We started from a 70-residue minibinder that rested its first and third helices against a STAS domain-containing protein from Methanobrevibacter.

The target sequence: MLINIGAEFGTHLETSEVAVELIDILNKIPKDDFIIDFKDVSFITMNFAQAYYNAKYQSEKRISEINISDEISVVMGAADEACNP

Our starting design: SNLTPAEQMYERNKRFLRALVERFPGSSVEARLVEVMDEFIRRGRGLSEEDLSRLYEAISFRINEILRSQ

The two are predicted to dock like this:
């Protein structure tokens, strides 16, 4: 299932609450596989990134990401590394 | 792991800050991030989950401001 997170939550993902809400929504959908499309996301905070990967790795769902821009990839990569060492 | 939840949170947050710093080698951004990371390391040691969360929110605000200024 493909989800455009920018269309759902906006172009600036700023809070841990948004990340938790996203993963909670995925956990309630009766599908096993999700692709999160970051195409329309131009900015994230470290709070979002850390909460996203923490919730992703605790979920039983298979979650992957596409279209993470170079601008946000630094913070996303650091959070991914920290939550899955 | 024999770490308490607070200790696990402290170690995870240190790991993130180090990973973040390493992604800005040789720049003024790196110097600013190291200063904030070192503050977190000093002040976060031994805190309760609640106090650690409050500290990390303050730390995160400062880091996000540094990243915005890029």
């Amino acid at each position: 299932m493909l989800i455009n997170i920018g269309a759902e939550f906006g172009t600036h993902l700023e809070t841990s609450e948004v990340a938790v809400e996203l993963i909670d929504i995925l956990n309630k959908i009766p599908k096993d596989d999700f692709i999160i499309d970051f195409k329309d996301v131009s900015f994230i905070t470290m709070n979002f990134a850390q909460a996203y990967y923490n919730a992703k790795y605790q979920s039983e769902k298979r979650i992957s990401e596409i279209n993470i821009s170079d601008e946000i990839s630094v913070v996303m990569g650091a959070a991914d590394e920290a939550c899955n060492p | 792991s024999n770490l308490t939840p607070a200790e696990q949170m402290y170690e995870r947050n240190k790991r993130f800050l180090r990973a973040l710093v390493e992604r800005f080698p040789g720049s003024s951004v790196e110097a600013r991030l190291v200063e904030v990371m070192d503050e977190f390391i000093r002040r976060g040691r031994g805190l309760s989950e609640e106090d650690l969360s409050r500290l990390y929110e303050a730390i995160s605000f400062r880091i996000n401001e540094i990243l915005r200024s890029q």

Every structure and outcome here came from computation, and none from experiment.

On the binder's first helix, F16 lay against target M46, Q50, A78, A79 and A82, while R23 formed a salt bridge with target E81. On its third helix, Y56, S60 and I63 gathered around target M46. We'll call the best design at any point the baseline, and each mutation was made in that binder and compared with it.

## Design 1: N13I

We began on the first helix with N13I, and computed binding went down. The asparagine had hydrogen-bonded to target Q50. Isoleucine only grazed that residue, and its side chain cannot hydrogen-bond, which probably explains the loss.

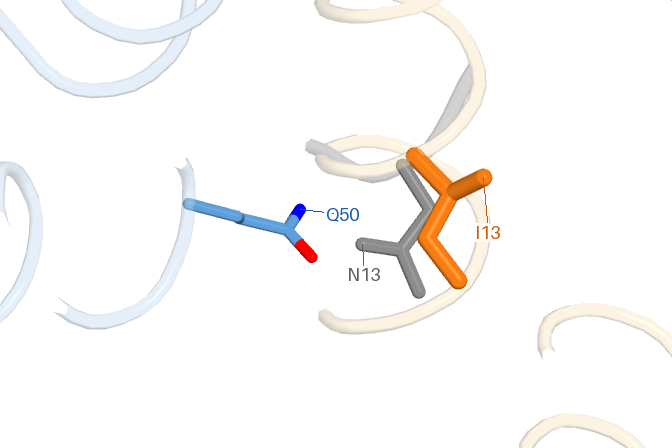
N13I beside target Q50, with the old side chain gray, the new one orange and target residues blue. In every panel, a dashed line is a polar contact in that particular model; only those that persist from model to model count as bonds in the text.

## Design 2: S60T

S60T, on the third helix, scored below the baseline. Both side chains touched target M46, so the contacts gave no clear reason. Perhaps threonine's extra methyl group was hard to accommodate.

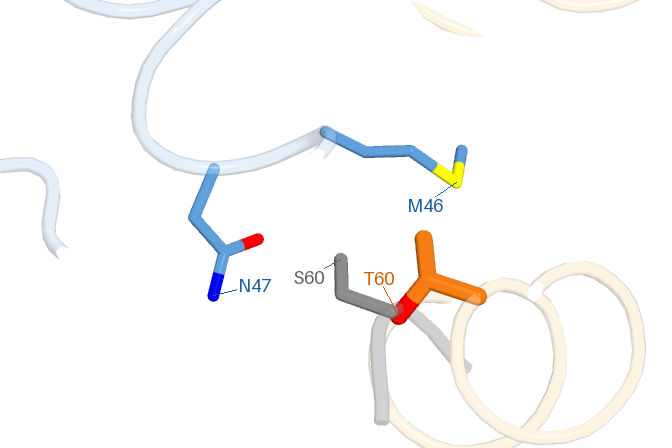
S60T with target M46 and N47.

## Design 3: Y56D

With Y56D, one turn earlier, computed binding went up sharply. Tyrosine had leaned on target M46 and Q50, hydrogen-bonding to the latter. Aspartate instead hydrogen-bonded to target T45 and N47 and to the backbone of M46 and N47. A target helix begins there, and a short carboxylate probably suited the backbone NH groups that a helix's first turn leaves exposed.

The pose shifted too. Binder N13 gained contact with target M46 and a hydrogen bond to N47, binder F16 reached target V75, and binder E22 moved away from the like charge of target E81. In exchange, binder R15 lost its hydrogen bond to the target's A82 backbone, and binder R23 left target V74. Y56D was carried forward.

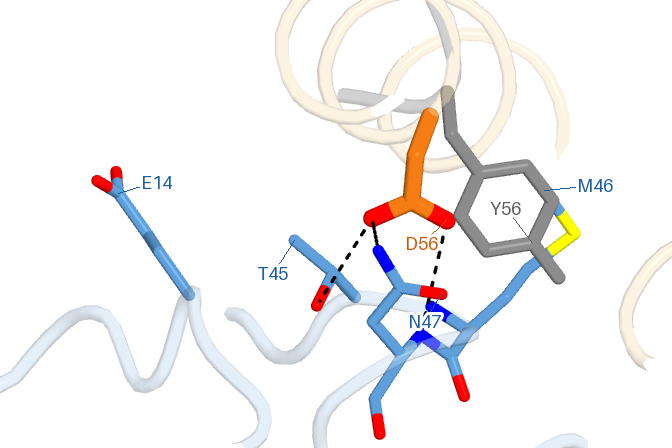
Y56D with target E14, T45, M46 and N47, the old binder laid onto the new pose.

## Design 4: S60I

S60I was predicted to be very harmful. In the new pose, serine sat against target F43 and T45 and hydrogen-bonded to the M46 backbone. With isoleucine, the binder could not be placed reliably. Together with the threonine result, that suggested little room for a branched side chain.

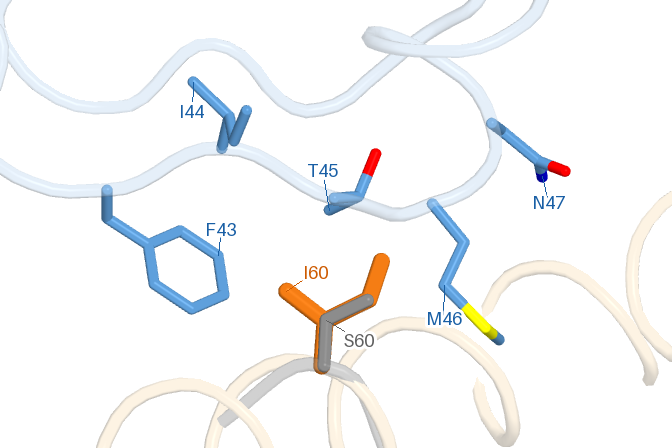
S60I laid onto the earlier pose, with target F43, I44, T45, M46 and N47.

## Design 5: M9T

Early in the first helix, M9T was predicted to be harmless, though no gain. Either side chain just brushed target N47, so little seemed to depend on it. The baseline kept methionine.

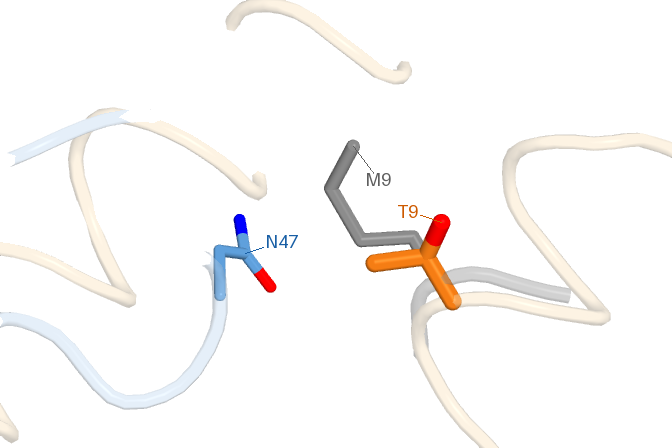
M9T near target N47.

## Design 6: L20W

The design with L20W, farther along that helix, was expected to be a much weaker binder. Leucine had rested on target A78, whereas tryptophan gave no dependable model of the complex. Its large rings may not have fitted between the helices.

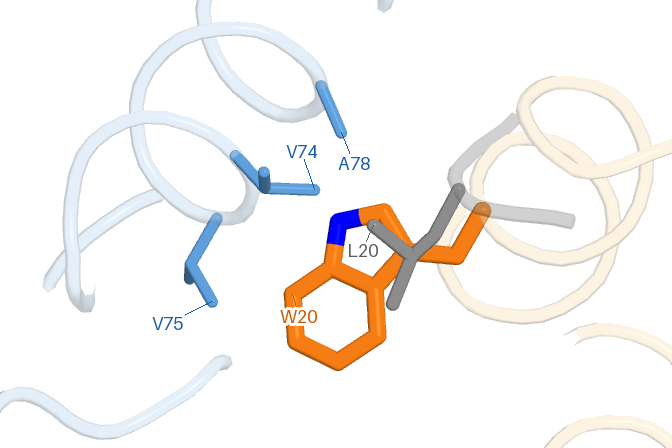
L20W with target V74, V75 and A78.

## Design 7: F61R

On the third helix, F61R scored about level with the baseline and was not kept. Arginine preserved the contact with target F43, plausibly through the hydrocarbon part of its side chain. Binder R23 lost its salt bridge to target E81 without evident cost.

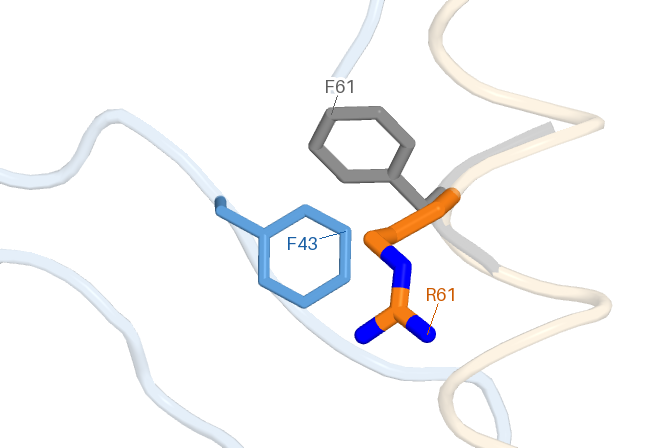
F61R beside target F43.

## Design 8: F61L

F61L left computed binding essentially unchanged. Leucine also lay against target F43, so this contact apparently needed no aromatic ring from the binder. Phenylalanine stayed.

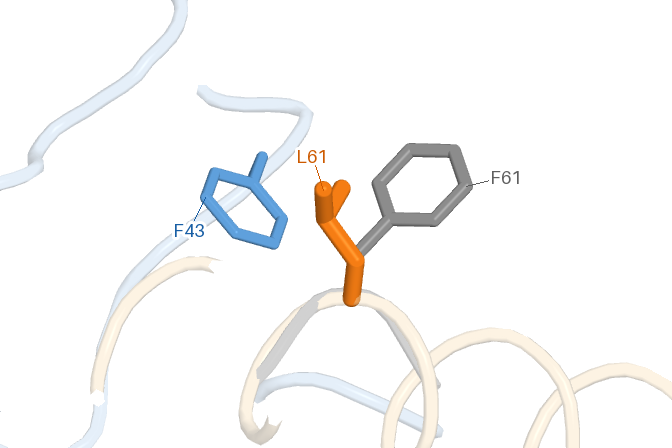
F61L beside target F43.

## Design 9: N13I with D56 present

N13I came up again, now on the Y56D baseline, and scored far below it. By this point the asparagine touched target M46 and hydrogen-bonded to both N47 and Q50. Isoleucine left the binder's position uncertain. The same mutation likely cost more here because the shifted pose had given asparagine more to do.

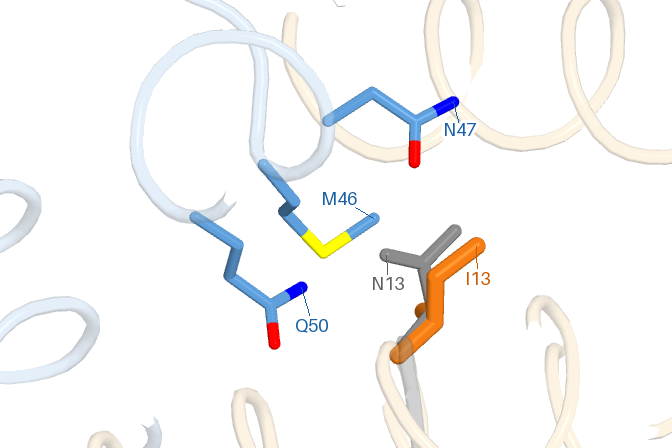
N13I with target M46, N47 and Q50.

## Design 10: K14V

Next door, K14V sent computed binding steeply down. Neither residue made steady contact with the target. Elsewhere, binder E22 approached the like charge of target E81, and binder L67 lost touch with target E71, but this hardly explained so large a drop. Valine is a poor helix former and may have unsettled the first helix.

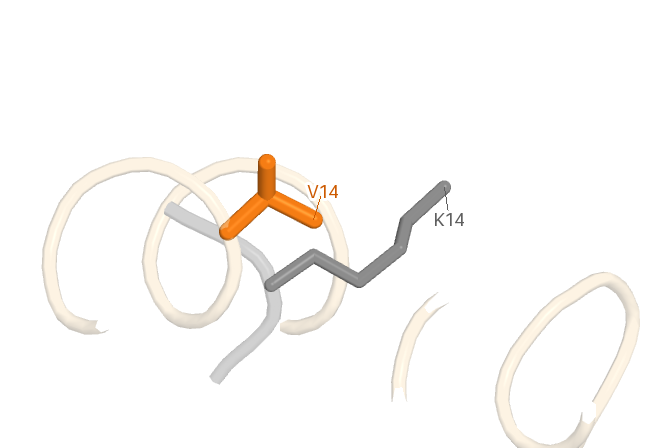
K14V, with no target residue close enough to be drawn.

## Design 11: F24L

F24L, in the loop after the first helix, was predicted to be harmful. Leucine still touched target V74, now joined by binder L20. However, binder I63 came off target M46, and binder E22 drew near target E81. The larger ring may have helped seat the whole binder.

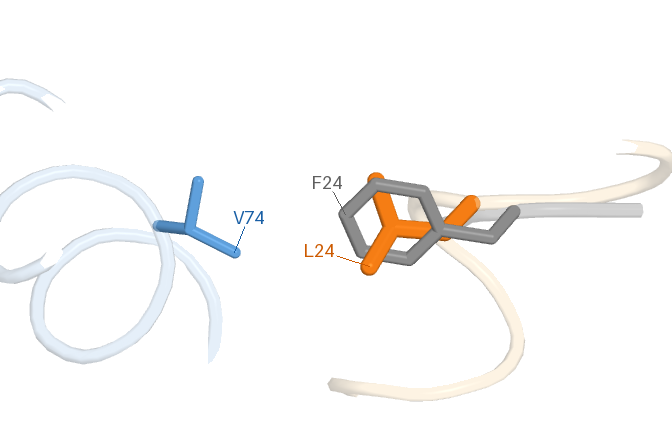
F24L beside target V74.

## Design 12: E57K

E57K, a charge reversal on the third helix, was expected to give a stronger binder. Glutamate had put a negative charge near target E14. Lysine lay against that same residue and formed a salt bridge, presumably turning repulsion into attraction. It joined Y56D in the baseline.

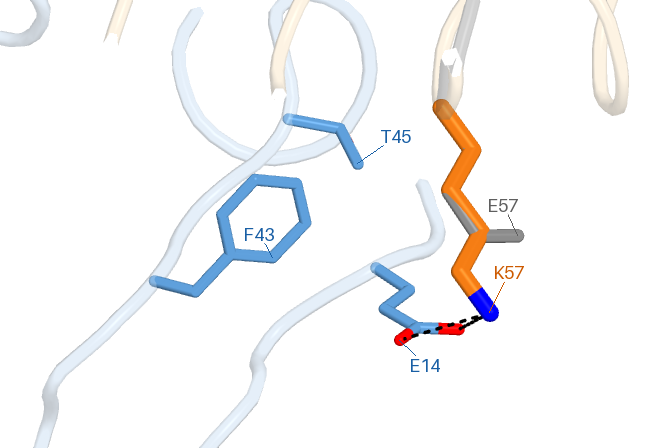
E57K with target E14, F43 and T45.

## Design 13: N64L

Two turns along, N64L was predicted to be helpful. Asparagine had made hydrogen bonds in the starting pose, but now only skimmed target S42, F43 and E71. Leucine settled against target F43, E71 and I72, probably burying more nonpolar surface.

Binder R68 also gained a hydrogen bond to the target's S42 backbone and a salt bridge with E71, and binder R12 reached target Q50. Binder L20 and R23 lost contact with target A78 and G77, respectively. This became the baseline.

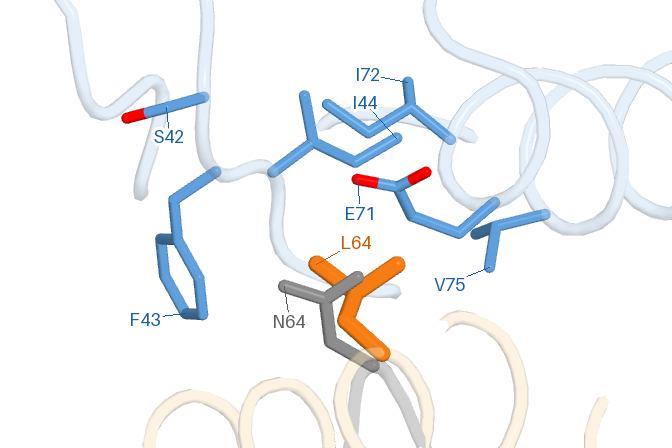
N64L with target S42, F43, I44, E71, I72 and V75.

## Design 14: I59V

Computed binding held about steady with I59V, also on the third helix. The smaller valine still reached target M46. Binder L20 and R23 regained target A78 and G77, while binder R12 slipped off target Q50. The baseline retained isoleucine.

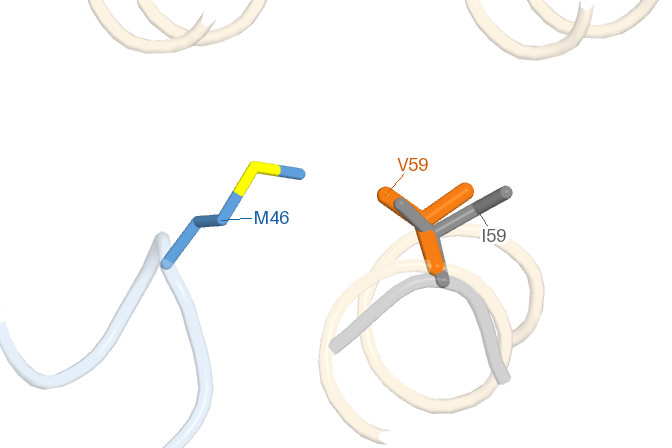
I59V beside target M46.

## Design 15: F16E

F16E, on the first helix, was expected to make a far weaker binder. The ring had nestled among target M46, Q50, V75, A78 and A79, and with glutamate no trustworthy arrangement emerged. Burying a charge in that largely nonpolar patch was probably too costly.

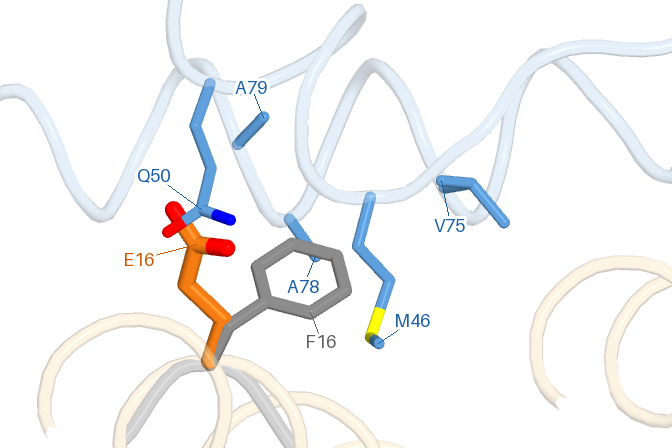
F16E laid onto the earlier pose, with target M46, Q50, V75, A78 and A79.

## Design 16: R12N

One turn earlier, R12N was predicted to be neutral and was not kept. Arginine had leaned on target Q50, which the shorter asparagine scarcely reached. Binder L20 and R23 again recovered target A78 and G77, perhaps offsetting that loss.

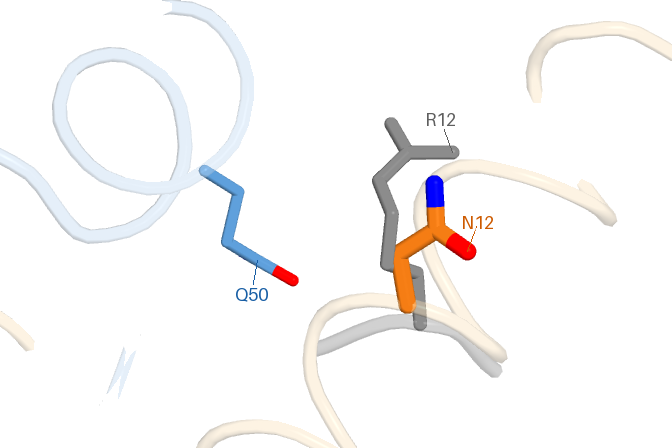
R12N near target Q50.

## What this target wants

The best design overall carried Y56D, E57K and N64L. It was expected to be a far stronger binder than the start, and its interface was predicted with confidence.

Its sequence: SNLTPAEQMYERNKRFLRALVERFPGSSVEARLVEVMDEFIRRGRGLSEEDLSRLDKAISFRILEILRSQ

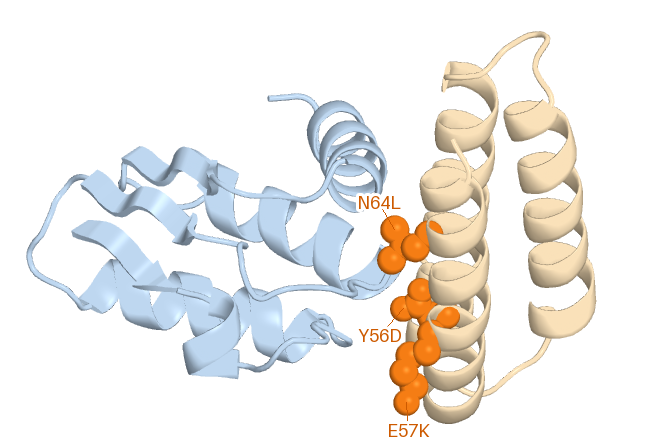
The whole final complex, with the target pale blue, the binder pale orange and side chains that differ from the start as orange spheres.

The predictions favored a binder that surrounded target M46 with nonpolar side chains, including F16, I59 and I63, and supplied hydrogen bonds close by. That meant aspartate at binder position 56 for the start of the target helix, a small serine at 60 for the target's M46 backbone, and asparagine at 13 for target N47 and Q50. Farther out, they favored a positive charge at 57 facing target E14, leucine at 64 against target F43 and I72, and phenylalanine at 24 on target V74.

Binder positions 9, 12, 59 and 61 tolerated the substitutions tried. The predictions argued against branching at 60, tryptophan's bulk at 20, valine at 14, a nonpolar replacement for the asparagine at 13, and a negative charge in place of the ring at 16.